Edits to a minibinder against a Streptomyces ricin-type lectin domain

A tryptophan on a surface loop was the most distinctive residue of the site studied here, on a ricin-type beta-trefoil lectin domain protein from an unclassified Streptomyces. The starting binder had 63 residues and three helices. All structures and changes in binding were computational predictions, and none was checked by experiment.

Target sequence: MVNPGTGKCLSGSKASDGTPLILAACDGSANQKWDPSNGTVRTKGLCMDAAWGATAPGTVVQLANCSGNPAQRFSVRAGNSTVYSEQAKLCVGTVNGGTAIQLLPCGHNKAEAVFKRG

Starting binder: SRLARDVARFGELLFELLAARQAGDTSEPIRRAFDEAVAIARRLGYPSPDYERDLRKMRRFLQ

Backbone model:
Amino acid sequence: MVNPGTGKCLSGSKASDGTPLILAACDGSANQKWDPSNGTVRTKGLCMDAAWGATAPGTVVQLANCSGNPAQRFSVRAGNSTVYSEQAKLCVGTVNGGTAIQLLPCGHNKAEAVFKRG
Amino acid sequence: SRLARDVARFGELLFELLAARQAGDTSEPIRRAFDEAVAIARRLGYPSPDYERDLRKMRRFLQ
Repeated sequence: MVNPGTGKCLSGSKASDGTPLILAACDGSANQKWDPSNGTVRTKGLCMDAAWGATAPGTVVQLANCSGNPAQRFSVRAGNSTVYSEQAKLCVGTVNGGTAIQLLPCGHNKAEAVFKRG
Repeated sequence: SRLARDVARFGELLFELLAARQAGDTSEPIRRAFDEAVAIARRLGYPSPDYERDLRKMRRFLQ
């Protein structure tokens, strides 16, 4: 998934449990290939996960072993290319100039990240 | 507001703690950051299996 504002890709910095998501230079690695299915978003068999089960804006998004728990319920909204947290009712994105991926209010112009599948 | 400040601070601490775990950093500043994050989480009311999972991981890392 590519953030068009920065030209960087959504990345699990390593394919391991507890790894924070970041925007990183697009390199075509498996850590930058995401599979949105069954209410989860996965890379390398790990799930996108709201760190510590938090539901507030600013919550860090990480990779974790898939558990089926609500912190891992995300959907990709094809019309807007937005990744949405069902539990938190927030979107995955980054703030201006930041590389950290966090949960943010959906539609926030400066914080919204548009992600294309790539 | 105080709620908004807690939320923002918690996000900063979580990122710092996750990065520290990946780097193997168990220094005093990281231990203080963990204590602060737990205190904020208690104020925000995050009782869940996912909270407990990540708390256990961090405590084990800092032992």

The tryptophan, target Trp52, lay against all three binder helices. Nearby, target Pro20 and Val60 offered nonpolar surface, and target Asp17 and Asp49 carried negative charge. Each step edited the binder and was compared with the parent, the best design up to that point.

Step 1. R53A and K57A removed two positive charges from helix 3, where Arg53 had formed a salt bridge with target Asp49 and Lys57 another with target Asp17. Introduced together, the edits were a large setback for predicted binding. The variant could not be placed reliably on the target. Alanine can form neither bridge, and the loss probably also left binder Asp50 and Asp54 less well compensated near target Asp49.

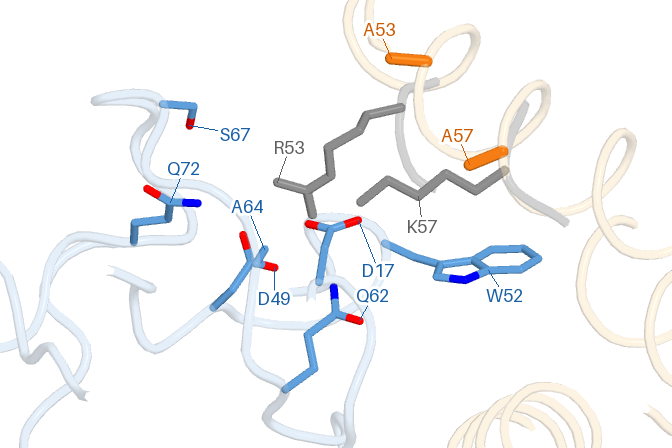
R53A and K57A laid onto the parent's pose near target Asp17 and Asp49, with old side chains gray, new ones orange and target residues blue. In every panel, a dashed line is a polar contact in that particular model; a bond that most other predictions lack is treated as absent in the text.

Step 2. F15L and Q22N shortened two side chains in helix 1. Phe15 had covered target Pro20, Val60 and Ala100, and Gln22 had hydrogen-bonded to the backbone of target Gly18. With these edits, the modelled complex seemed more loosely bound. No dependable binding geometry emerged, so the contacts offered no explanation.

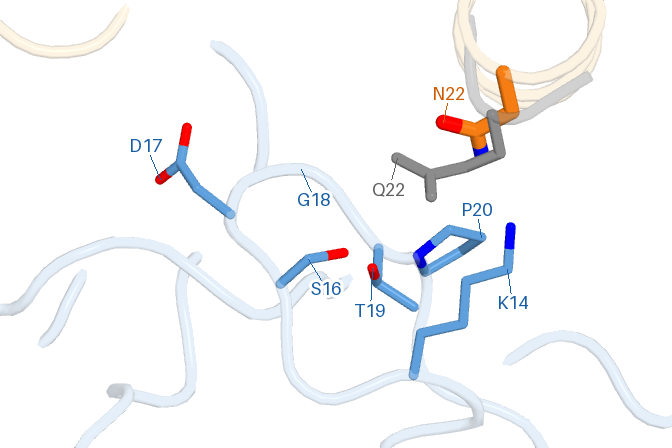
Q22N beside target Asp17, Gly18 and Thr19.

Step 3. V38L and Y46L replaced Val38, which touched target Trp52 from helix 2, and Tyr46, a loop residue resting against target Ala54. The pair appeared unfavorable to predicted binding. The binder's position was again uncertain. A longer side chain may have crowded the tryptophan, or the tyrosine ring may have been missed.

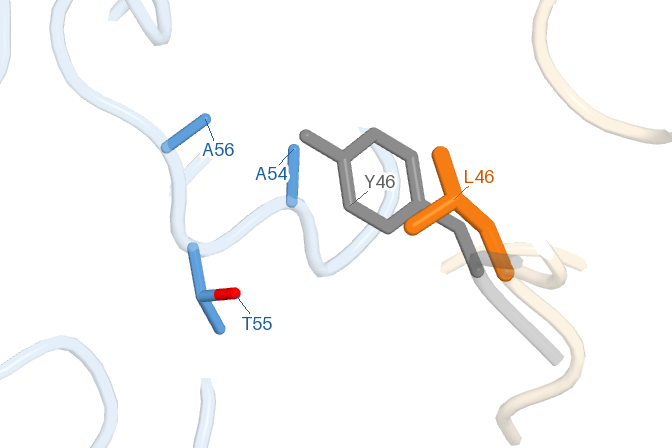
Y46L near target Ala54, Thr55 and Ala56.

Step 4. L14V and L55R changed two leucines that met target Trp52, one from helix 1 and one from helix 3. Leu14 had also reached target Ala51 and Val60. The computed result was an improvement, and the variant became the parent. Val14 kept Trp52 and Val60 but gave up Ala51, while Arg55 lay against Trp52. Binder Leu18 lost contact with Val60, and binder Ala37 with Trp52. Arginine can cover an aromatic ring while adding positive charge near an acidic site, which may have helped, but neither edit was tested alone.

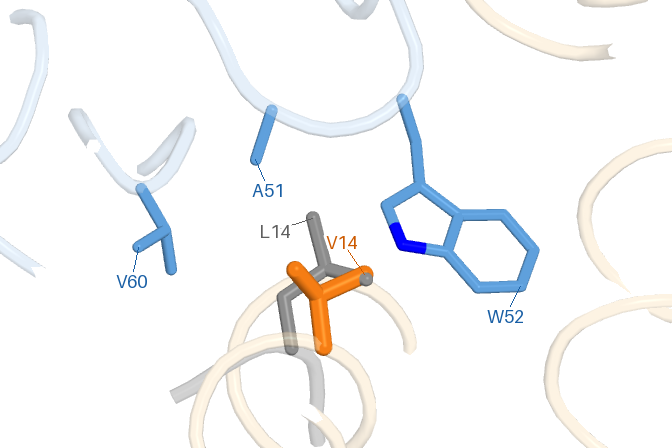
L14V among target Ala51, Trp52 and Val60.

Step 5. G11N, F15L and Q22N all fell in helix 1. Gly11 had only grazed target Gly58 and Val60, Phe15 had covered target Pro20, Val60 and Ala100, and Gln22 now rested against target Thr19. Predicted binding was better than the parent's, and all three edits were carried forward. Asn11 lay against Gly58 and hydrogen-bonded to the backbone of target Pro57 and Gly58. Leu15 retained Pro20 and Val60, and Asn22 bonded to the backbone of target Gly18. Since F15L and Q22N had fared poorly in step 2, the anchoring by Asn11 was a plausible difference, although the parent had also changed.

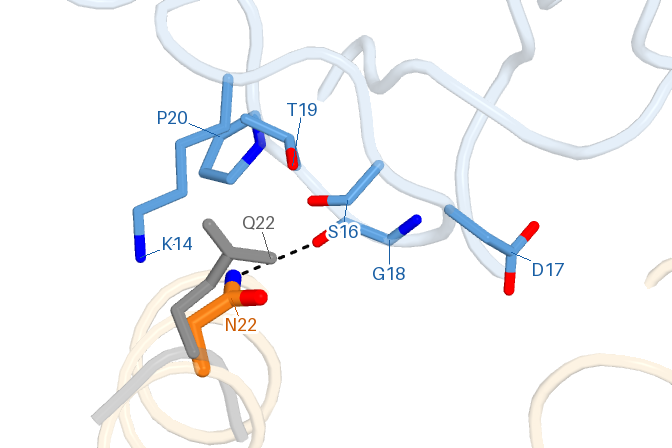
Q22N next to target Gly18, Thr19 and Pro20.

Step 6. V14Q, D54R and R55L altered three neighbors of target Trp52. Val14 had also touched target Val60, and Asp54 had hydrogen-bonded to the Trp52 backbone and to target Gln62, despite lying near target Asp49. The edits were a major setback for computed binding. The binder shifted, and Arg54 and Leu55 touched Trp52 without the aspartate's hydrogen bonds. Gln14 met target Thr59 and bonded to the Val60 backbone but left the tryptophan, as did binder Phe10. Binder Arg21 lost its hydrogen bond to the backbone of target Asp17. Relieving the charge repulsion apparently did not offset these losses.

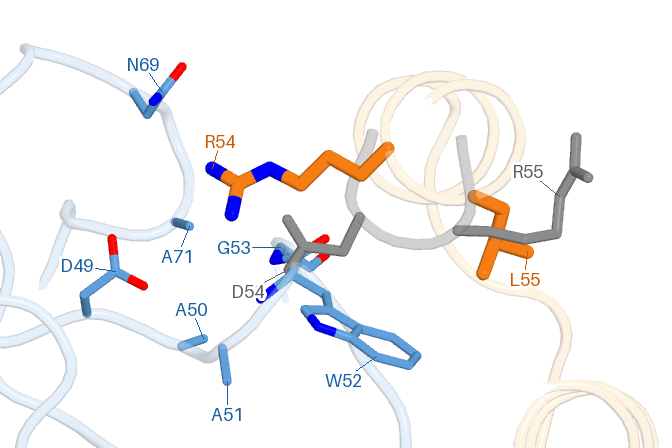
D54R and R55L near target Asp49 and Trp52, with the old binder laid onto the new pose.

Step 7. D50M and D54G removed both binder aspartates near target Asp49. Asp50 had hydrogen-bonded to target Asn69 and the backbone of target Ala71, and Asp54 to target Gln62 and the Trp52 backbone. The resulting complex was predicted to be far more loosely bound. It had no trustworthy arrangement. The lost hydrogen bonds were probably worth more than the repulsion cost, and glycine may also have weakened helix 3.

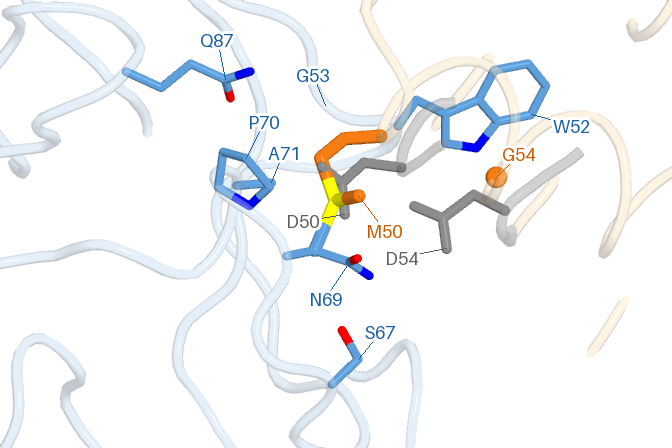
D50M and D54G near target Trp52, Asn69 and Ala71.

Step 8. L17V and R55M replaced Leu17 in helix 1 and Arg55 in helix 3, both in contact with target Trp52. In the prediction, the pair was strongly unfavorable to binding. Val17 and Met55 scarcely reached the ring, and binder Arg21 lost its bond to target Asp17. A new backbone hydrogen bond between binder Tyr51 and Trp52 did not compensate. Thinner coverage of the tryptophan was a likely cause.

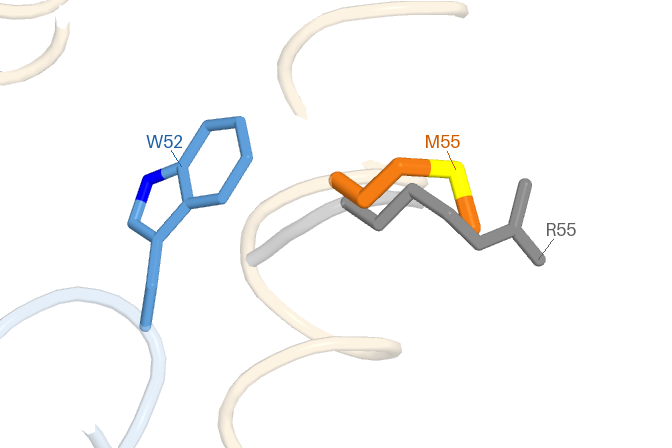
R55M beside target Trp52.

Step 9. F34L, D50N and K57R were made together. Phe34 had met target Trp52 from helix 2, Asp50 had bonded to target Asn69 and Ala71, and Lys57 had paired with target Asp17. The computed outcome was a large setback. Leu34 still touched Trp52 and Asn50 bonded to target Asp49 and Asn69, but Arg57 lay against target Gly18 with no salt bridge. The binder moved, and its Asn11 traded target Gly58 for Thr55. These modest substitutions together seemed to disturb the alignment of the interface.

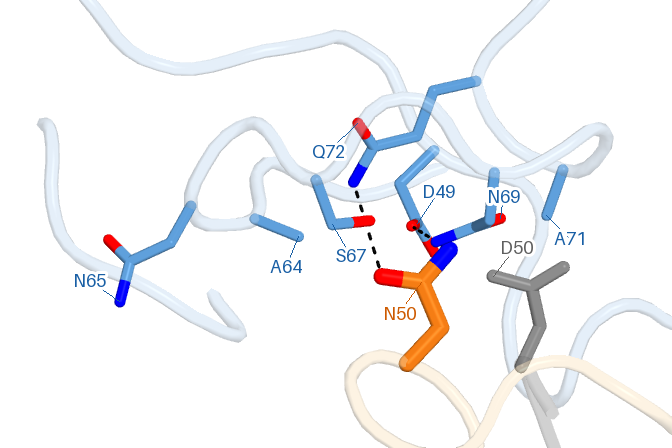
D50N among target Asp49, Asn69 and Ala71.

Step 10. A19V in helix 1 and A41G in helix 2 changed residues that had no persistent contact with the target. Binding was predicted to be better than that of the parent, and both edits were kept. Neither new residue engaged the target. Binder Leu18 gained contact with target Gln62 and binder Val38 with target Trp52, while binder Val7 left target Ala56 and binder Leu17 left Trp52. The effect was presumably indirect, perhaps a small resettling of the helices.

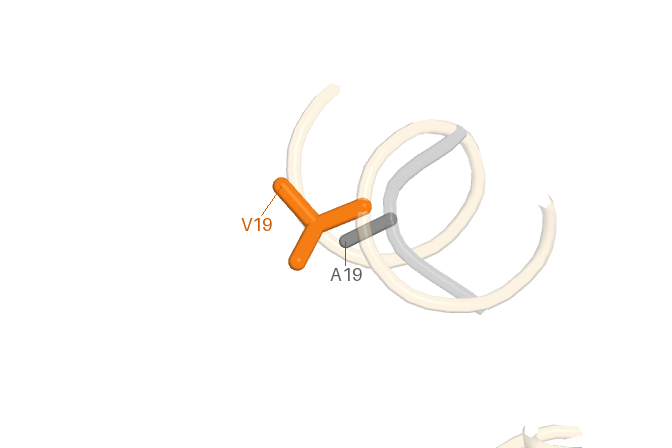
A19V, with no target residue near enough to be drawn.

Step 11. N11S and N22D replaced two asparagines in helix 1. Asn11 had bonded to the backbone of target Pro57 and Gly58, and Asn22 to that of target Gly18. The edits were a setback for predicted binding. Ser11 held only Gly58, and Asp22 exchanged its backbone bond for a salt bridge with target Lys14. Binder Leu18 lost target Gly18 and Gln62, and binder Arg21 lost target Asp17. Aspartate lacks the amide's hydrogen-bond donor, and the new charge pair apparently did not make up for the lost backbone contacts.

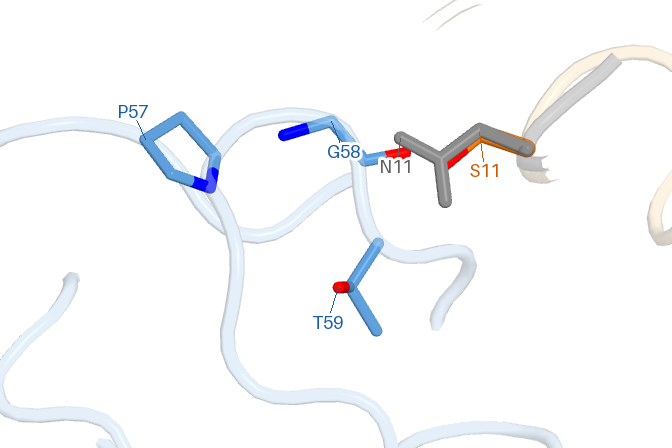
N11S beside target Pro57, Gly58 and Thr59.

Step 12. R53K and R55F changed two arginines in helix 3, which had respectively paired with target Asp49 and lain against target Trp52. The modelled complex seemed less tightly bound. Phe55 still met the tryptophan, but Lys53 touched target Ser67 and formed no salt bridge. Binder Arg21 again lost its bond to target Asp17. Charge alone did not preserve the Asp49 pairing, which may need arginine's longer reach and broader end group.

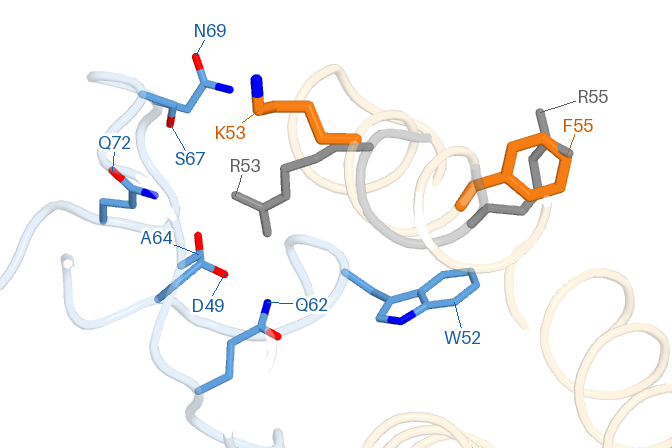
R53K and R55F near target Asp49, Trp52 and Ser67.

Step 13. D35R in helix 2 and R59A in helix 3 altered charged residues that made no lasting contact with the target. The pair appeared inconsequential for predicted binding, and the parent was retained. The new side chains also stayed clear of the interface, which probably explained the tolerance.

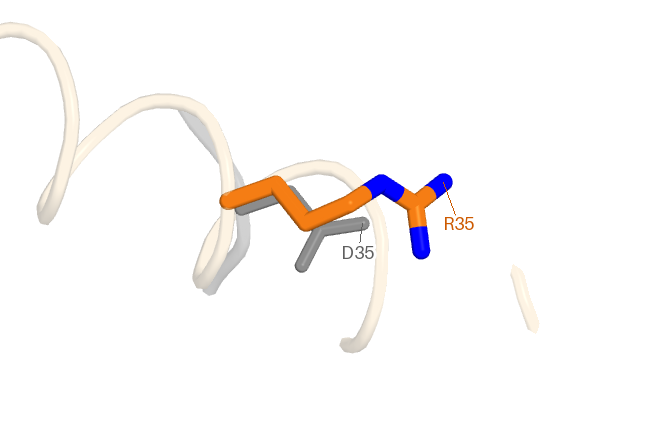
D35R, with no target residue within drawing range.

Step 14. L15A, R21K and R53K were combined. Leu15 had covered target Pro20 and Val60, Arg21 had bonded to the backbone of target Asp17, and Arg53 had paired with target Asp49. The prediction was a severe setback. Lys21 kept its bond, but Ala15 only brushed Val60, and Lys53 again missed Asp49. Binder Asn11 and Asn22 lost their bonds to target Gly58 and Gly18. Alanine was probably too small for the nonpolar patch, compounding the lost salt bridge.

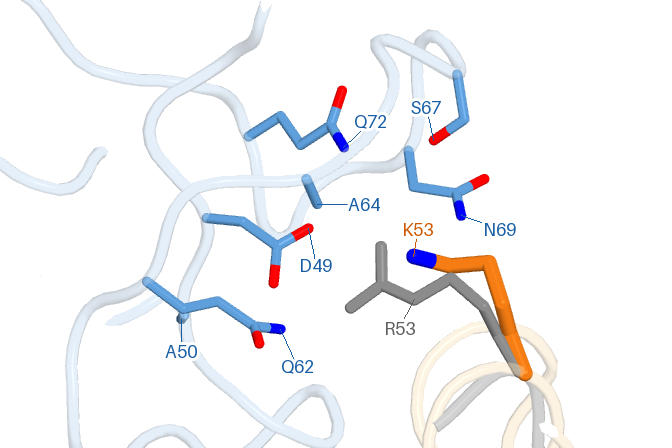
R53K near target Asp49, Asn69 and Gln72.

Step 15. L15I and R53M replaced the leucine over target Pro20 and Val60 and the arginine paired with target Asp49. Computed binding was much worse than that of the parent. Ile15 touched Val60 but not Pro20, Met53 lay against target Ser67, and binder Arg21 lost target Asp17. Methionine cannot form the salt bridge, and isoleucine's branching near the backbone may have kept it from spanning the patch.

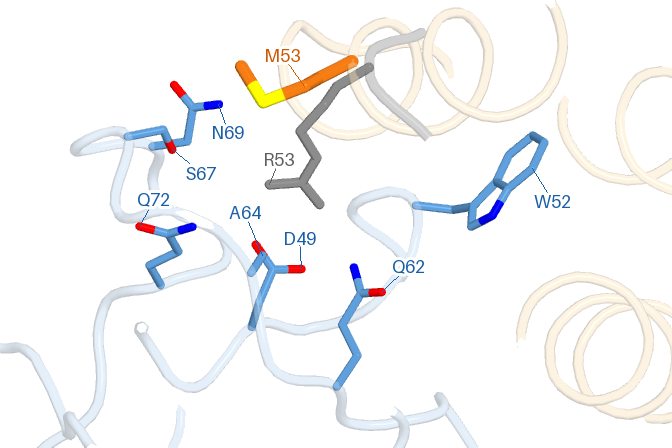
R53M near target Asp49 and Ser67.

Step 16. E12Q in helix 1 and T26R in the following loop changed residues with no stable target contact. Together they were a neutral change for predicted binding and were not carried forward. Neither Gln12 nor Arg26 engaged the target, so extra positive charge away from the interface seemed to offer little.

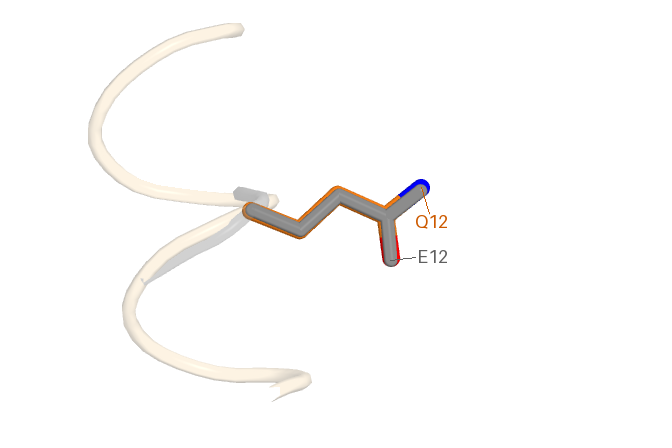
E12Q, with no target residue close enough to show.

Step 17. Y51F, R53I and D54L made helix 3 less polar. Tyr51 had touched target Trp52, Arg53 had paired with target Asp49, and Asp54 had bonded to target Gln62 and the Trp52 backbone. The complex was predicted to be far more weakly bound. No reliable placement was found. Isoleucine and leucine could supply none of those polar interactions, a likely cause, while the effect of Y51F could not be separated.

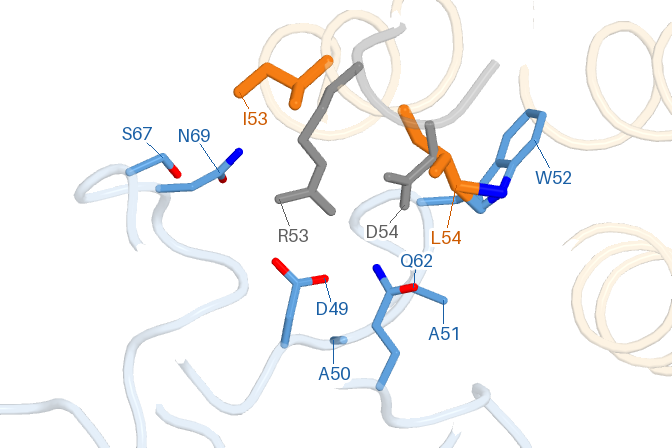
D54L and R53I near target Asp49, Trp52 and Gln62.

The best design overall came from step 10 and carried G11N, L14V, F15L, A19V, Q22N, A41G and L55R. Its predicted binding was far better than that of the starting binder, and its interface was modelled with confidence.

Final binder: SRLARDVARFNELVLELLVARNAGDTSEPIRRAFDEAVAIGRRLGYPSPDYERDRRKMRRFLQ

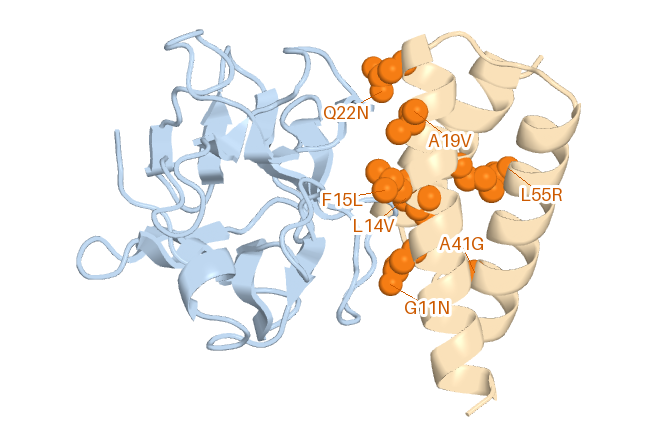
The whole final complex, with the target pale blue, the binder pale orange and side chains that differ from the start as orange spheres.

Because edits came in groups, the preferences at single positions remained inferences. The predictions favored enclosing target Trp52 with aromatic and aliphatic side chains from binder Phe10, Val14, Phe34, Val38 and Tyr51, together with the long side chain of Arg55. They favored leucines at binder positions 15 and 18 over target Pro20, with Leu15 also reaching Val60, and retained binder Tyr46 against target Ala54. Along helix 1, they favored hydrogen-bond donors for the target's exposed backbone: Asn11 for Pro57 and Gly58, Arg21 for Asp17, and Asn22 for Gly18.

On helix 3, the predictions favored binder Arg53 and Lys57 opposite target Asp49 and Asp17, and binder Asp50 and Asp54 as hydrogen-bond partners for target Asn69, Gln62 and the Trp52 backbone. They argued against removing those aspartates merely because a like charge lay nearby, against making this polar face hydrophobic, against alanine or isoleucine at position 15, and against treating lysine and arginine as interchangeable in the salt bridges.